Shaping an antibody Fv against an acyl carrier protein

A conserved serine, the attachment point for the phosphopantetheine arm of acyl carrier proteins, sits at the start of a helix in this site. The target is an acyl carrier protein from Burkholderiales, and the binder is an antibody Fv. All structures and binding outcomes here are computed, not measured.

Target sequence: MDNHDKLRHAFTEVMKLDAARVTDALAYGEAPEWDSLAHMALVAELENAFGLMLDTEDIIAMSSVAEIRRILGRLGVQF

Starting design: VH: QVQLQQPGADLVRPGVSVKLSCKASGYTSTLSGINWVKQRPGQGLEWIGMILTSTGSARLSQKFKDKATLTVDKSSSTAYMQLSSPTSEDSAVYYCARLEHGPYKKLYWGQGTLVTVSA VL: DIVLTQSPASLTVSLGQRATISCRASKSVRIGSANYLEWYQQKPGQPPKLLIYRASNLESGIPARFSGSGSRTDFTLTINPVEADDVATYYCQQDLGFLITFGGGTKLEIK

Here is the predicted structure of the unmutated complex.
């Protein structure tokens, strides 16, 4: 499973979204499925999927799929 | 309507771990969070952490990561917070507060448990 | 962590007057158009009671004399007119990304 698929899978697993909805524009608070509880579950899933420990500043900055991709890229995940 | 039941008081000896309970009634959703909040007499509110009821995944504030442990028993709809090595600084009211997944981003508070750690 | 600084720490007003309480966040609590800031009222011996959610939305059952305003880092709770039942401590709270912090509280008294 490539890193795009791992990222998409984390969203679909946590939020029960159709995979087609996981686009760079999908944003916290814009999608009703992505609230604070879902965000906590998503962070845990991302940490497991990519073998990372996300700090508070990064967790707060993860406000969209595009931002998550940027943050994970900075942490060594290649897309 | 979800209601949270907490024991009103717990008297605790120093150094003896205590486990506080927070029982939810009337409801279960696929995703909810139980928050724990500390308030010392005459002091403000301090967030301890949150646990997801569906998975048992928990996050603690940095201040409490070595003091508190959060668990959940789904079969009894009860969340727990264990205080390790209590001191007089841990004497406080401890609230549990439920956050539900959905558009209504608000906390539903329990009545609190007064923990008194004997000197 | 996002630090919330409330001012004043205590406030004394006359019945019928306006009370204004400030909350300043160390970082913006806004994502998109939503500000993730709440206001609570707490009376002695009781849990906190939600007044305002998402900075400016009045919670069901709360009197319209309570209002919230502000954006990003600067927020205000206004009580106008102040009534005897409003004697309490008021807290702002943010819950951006599930990581909750509270302001230090403002005690409201009536002279």

H: and L: mark the antibody's heavy and light chains, each numbered sequentially, and unprefixed residues belong to the target. Each variant is compared with the parent, the best design so far.

1. Problem: What does H:L52→A + H:K105→N do? Solution: Predicted affinity falls. In the parent, H:L52 in CDR-H2 rests on M40 and A41, and H:K105 in CDR-H3 lies against D35. Shortening one and neutralizing the other could each cost something, but the variant's pose is too uncertain to say.

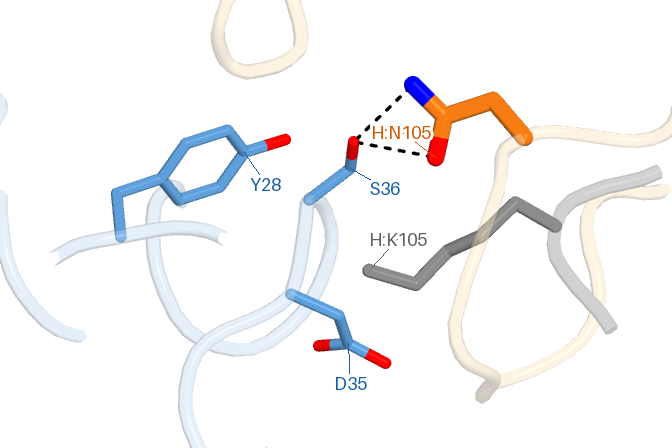
H:K105→N near Y28, D35 and S36, with the old side chain gray, the new one orange and target residues blue. The close-ups each come from a single predicted structure, whose polar contacts are dashed; the discussion ignores those that don't recur across predictions.

2. Problem: How does H:G102→K + L:F98→T fare? Solution: It ranks far lower. The backbone of H:G102 hydrogen-bonds to D35 in the parent, while L:F98 in CDR-L3 covers S36, H39, M40 and I59. Threonine probably cannot span that patch, though no reliable pose emerges and either replacement could be responsible.

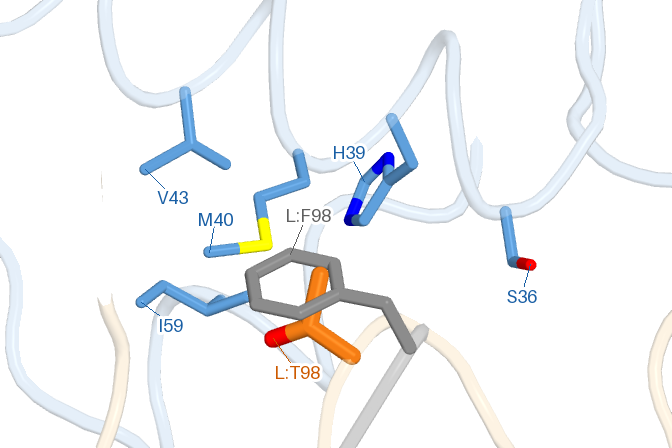
L:F98→T with S36, H39, M40, V43 and I59.

3. Problem: What follows from L:I31→S + L:Y36→F in CDR-L1? Solution: The modelled interface improves. Both positions still touch Y28, but serine adds a hydrogen bond to its backbone and phenylalanine also reaches G29. Nearby, L:S33 gains hydrogen bonds to E30 and L:A34 meets G29, suggesting a closer fit between the two loops. This variant becomes the parent.

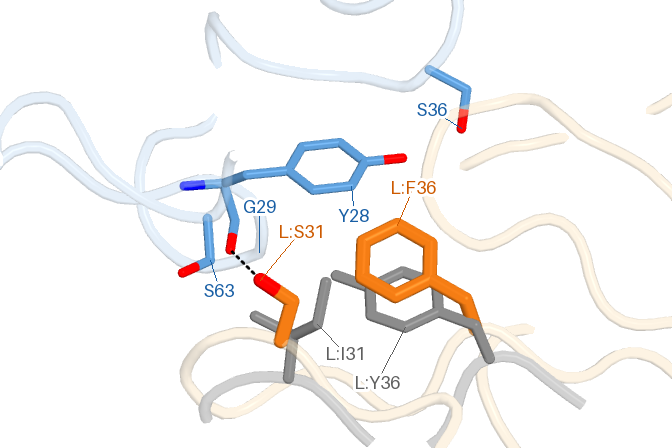
L:I31→S + L:Y36→F with Y28, G29, S36 and S63.

4. Problem: What about H:G33→Y + L:F98→R? Solution: The pair is predicted to be severely damaging. H:G33 in CDR-H1 only grazes L37, so tyrosine may lack room, and arginine brings charge to the largely nonpolar patch under L:F98. Without a trustworthy pose, both explanations are tentative.

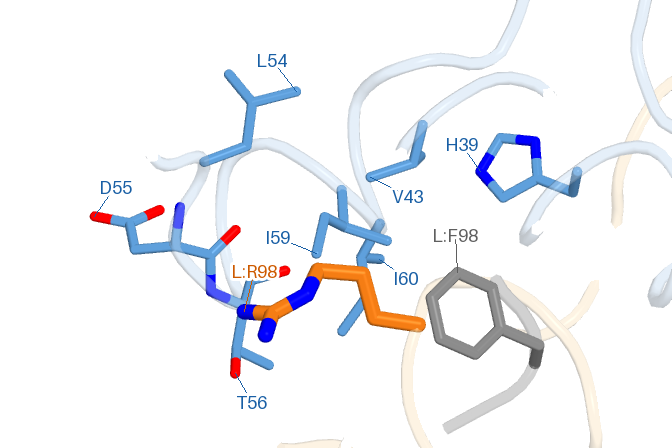
L:F98→R, laid onto the parent's pose, with H39, V43, T56, I59 and I60.

5. Problem: What is the effect of L:G97→F in CDR-L3? Solution: Predicted affinity rises. The backbone hydrogen bond to Y28 survives, and the new ring settles against Y28, H39, I60 and S63, apparently filling space that glycine leaves empty. Meanwhile, H:H101 trades its hydrogen bond to D35 for one to the E33 backbone. The replacement is carried forward.

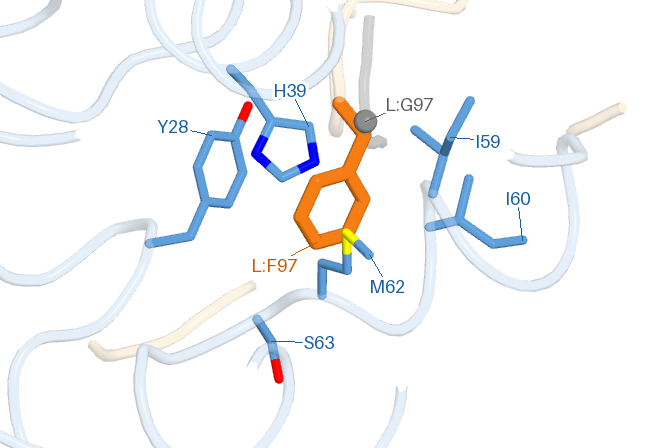
L:G97→F with Y28, H39, I60 and S63.

6. Problem: Where does H:G33→K + L:F97→L land? Solution: Far below the parent. Lysine hydrogen-bonds to S36 and touches L37, but H:M50 loses L37, H:L52 loses A41 and H:R59 loses M40. Leucine keeps most of the ring's partners, missing S63. The long lysine may disturb heavy-chain packing, although the two effects are not separated.

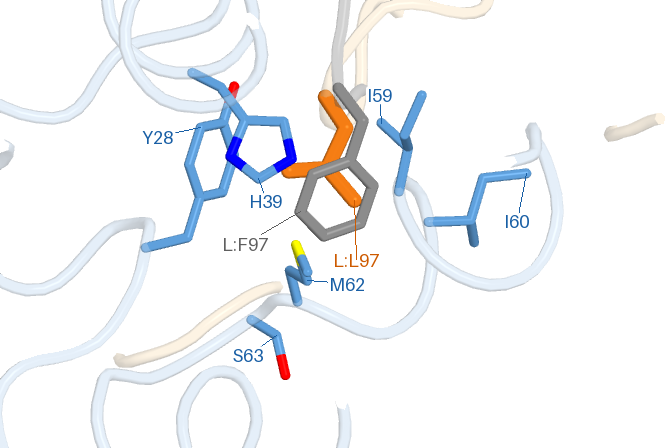
L:F97→L with Y28, H39, I60 and S63.

7. Problem: And L:S31→R + L:F97→L? Solution: The modelled interface deteriorates sharply. Arginine lies against Y28 without serine's hydrogen bond to its backbone, and leucine again misses S63. Leucine's backbone gains a bond to S36, but L:D95 and L:F98 lose contacts there. Either replacement may contribute.

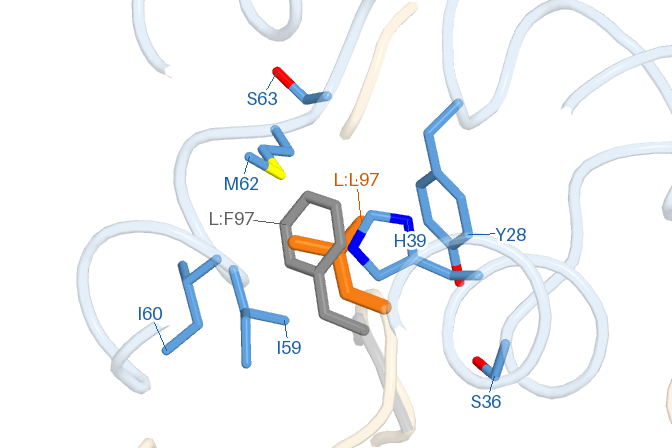
L:F97→L with Y28, S36, H39, I60 and S63.

8. Problem: How does L:G32→Y + L:F97→S compare? Solution: It is expected to hurt. Tyrosine in CDR-L1 makes fuller contact with A27, G29 and E30, though L:S33 loses its backbone bond to E30. Serine keeps the backbone bond to Y28, but of the ring's four packing partners only I60 remains. The added loop contact seems not to repay these losses.

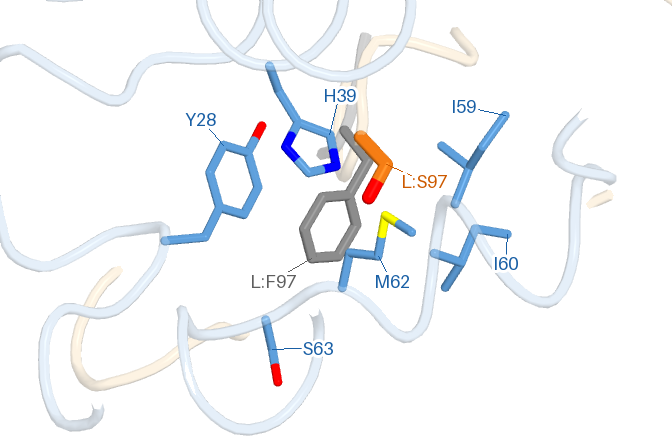
L:F97→S with Y28, H39, I60 and S63.

9. Problem: What comes of H:S57→Y + L:I100→V? Solution: The pair is predicted to be advantageous. Serine in CDR-H2 hardly reaches M40 and A44, whereas tyrosine lies along both and hydrogen-bonds to E47, suiting a helix face that is part nonpolar, part acidic. Neither residue at L:100 holds a steady target contact, so tyrosine is the likelier cause, though it is not tested alone. Both replacements are kept.

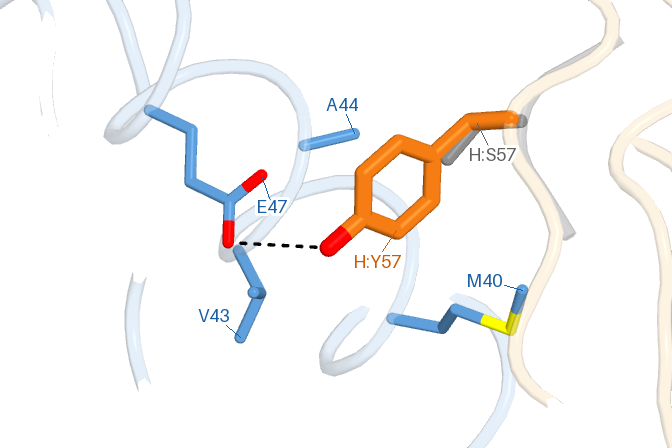
H:S57→Y with M40, V43, A44 and E47.

10. Problem: What happens with H:S32→T + H:M50→W? Solution: The variant ranks lower. H:32 remains marginal to L37. Tryptophan in CDR-H2 keeps methionine's contacts with L37 and M40 and adds S36, but L:F98 loses S36 and H39, and the salt bridge from H:R59 to E47 breaks. The bulky ring may be displacing its neighbors.

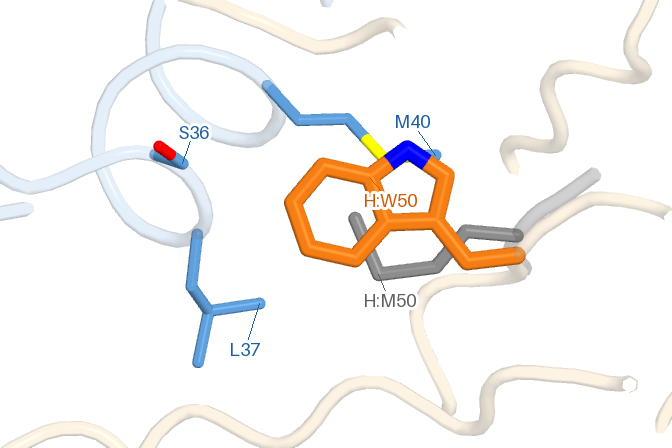
H:M50→W with S36, L37 and M40.

11. Problem: What if two starting residues return, with L:F36→Y + L:F97→G? Solution: Predicted affinity falls. Tyrosine keeps Y28 and G29 and adds a hydrogen bond to the G29 backbone, while glycine surrenders all packing against Y28, H39, I60 and S63. Given variant 5, the missing ring is the more plausible cause.

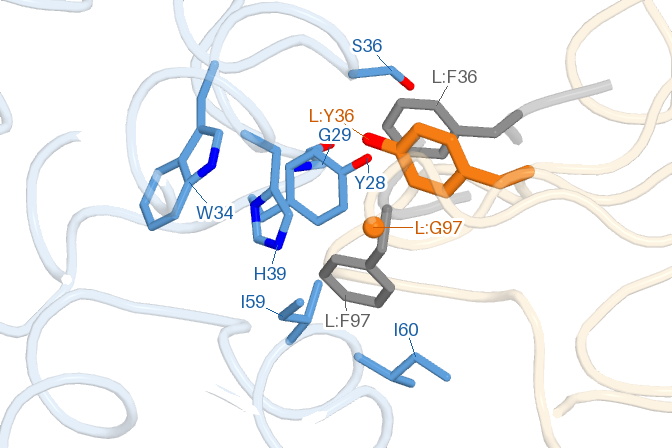
L:F36→Y + L:F97→G with Y28, G29, H39 and I60.

12. Problem: How does H:I51→E in CDR-H2 behave? Solution: It is predicted to be tolerated, ranking about level with the parent, which stays. Both side chains only brush M40, which probably explains why the new charge matters so little.

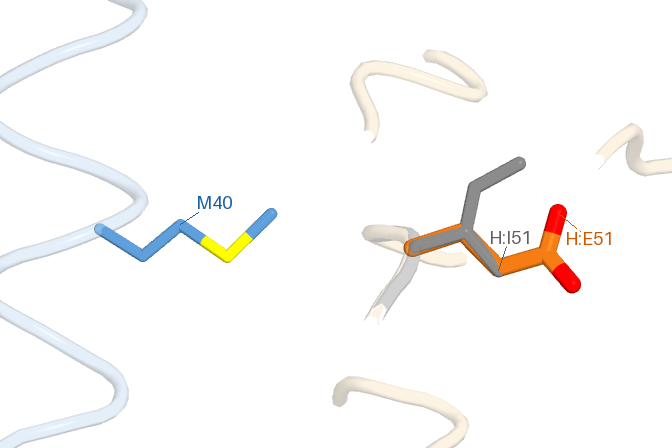
H:I51→E with M40.

13. Problem: What does L:F98→E do? Solution: Predicted affinity falls steeply. The ring's contacts with S36, H39, M40 and I59 dwindle to a faint touch on I59. Both H:Y57 and H:R59 also lose their bonds to E47. A carboxylate appears ill suited to this patch, and the disruption spreads to the heavy chain.

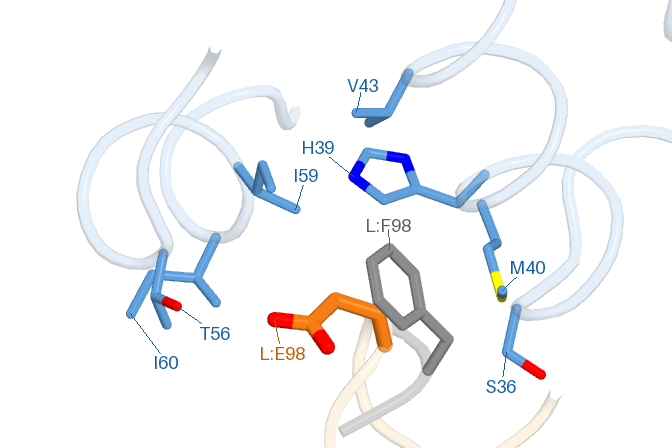
L:F98→E with S36, H39, M40 and I59.

14. Problem: How does L:F36→L fare? Solution: It ranks far lower. Leucine retains Y28 but misses G29, and both L:S33 and L:A34 lose their backbone hydrogen bonds to G29. A flat ring may support this pairing of loops in a way that a branched side chain cannot.

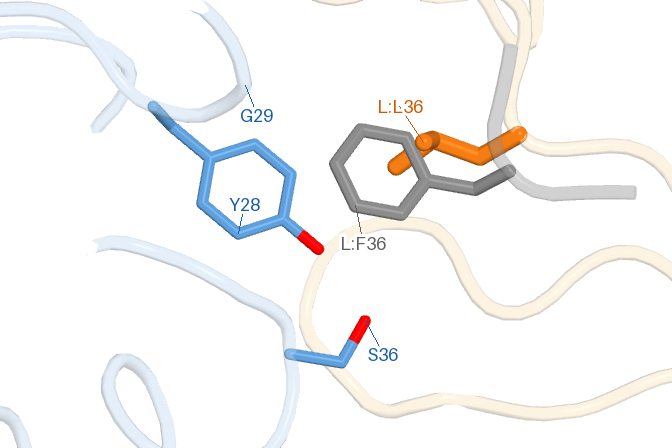
L:F36→L with Y28, G29 and S36.

15. Problem: What is the result of H:L52→Y? Solution: It is expected to hurt badly. Tyrosine keeps A41 but loses M40, and H:L31 comes away from A41. The larger, stiffer side chain apparently fits this part of the helix less well than leucine.

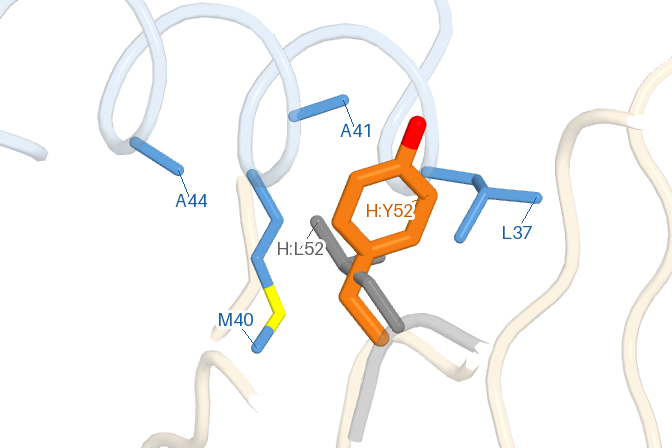
H:L52→Y with L37, M40, A41 and A44.

16. Problem: What about L:S31→I, the starting residue? Solution: The modelled interface deteriorates markedly. Isoleucine touches Y28 but cannot hydrogen-bond to its backbone. H:M50 loses L37 and H:Y57 loses M40, despite new heavy-chain bonds to D35. This isolates half of variant 3 and suggests that the serine hydroxyl helps position the whole Fv.

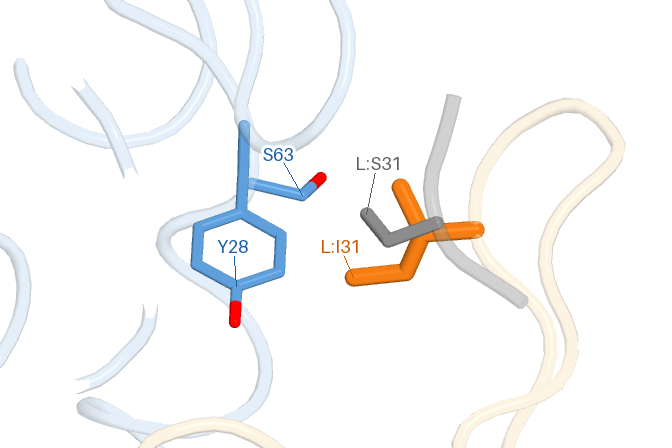
L:S31→I with Y28 and S63.

The best design overall is variant 9, carrying H:S57→Y + L:I31→S + L:Y36→F + L:G97→F + L:I100→V. It ranks far above the start, and its interface is predicted with confidence.

Final design: VH: QVQLQQPGADLVRPGVSVKLSCKASGYTSTLSGINWVKQRPGQGLEWIGMILTSTGYARLSQKFKDKATLTVDKSSSTAYMQLSSPTSEDSAVYYCARLEHGPYKKLYWGQGTLVTVSA VL: DIVLTQSPASLTVSLGQRATISCRASKSVRSGSANFLEWYQQKPGQPPKLLIYRASNLESGIPARFSGSGSRTDFTLTINPVEADDVATYYCQQDLFFLVTFGGGTKLEIK

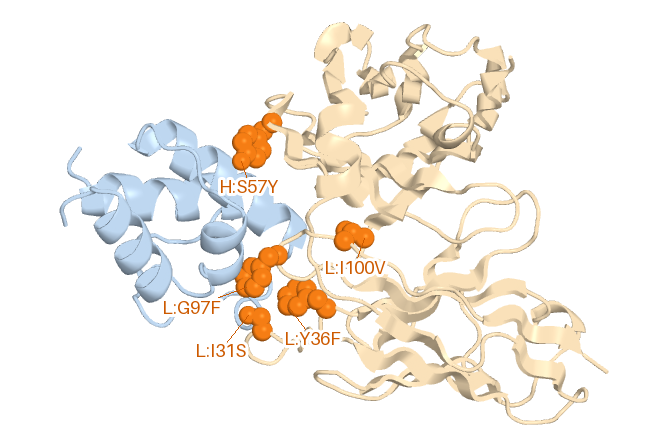
The whole final complex, target pale blue and binder pale orange, with side chains that differ from the start as orange spheres.

What does this target want? The predictions favor two adjacent phenylalanines in CDR-L3: L:F97 against Y28, H39, I60 and S63, and L:F98 over S36, H39, M40 and I59. Along the Y28–E30 loop, they favor a small hydrogen-bonding side chain at L:31 and an aromatic ring at L:36, with L:S33 and L:A34 pairing through their backbones. The helix surface of L37, M40 and A41 suits medium-sized nonpolar residues such as H:L31, H:M50, H:L52 and H:L99, while H:Y57 and H:R59 meet E47 with a hydroxyl and a positive charge.

The predictions disfavor acid at L:98, isoleucine at L:31, leucine at L:36 and tyrosine at H:52. Less certainly, since the evidence comes from paired replacements, they also argue against bulk at H:33 or H:50 and against small polar or basic side chains at L:98.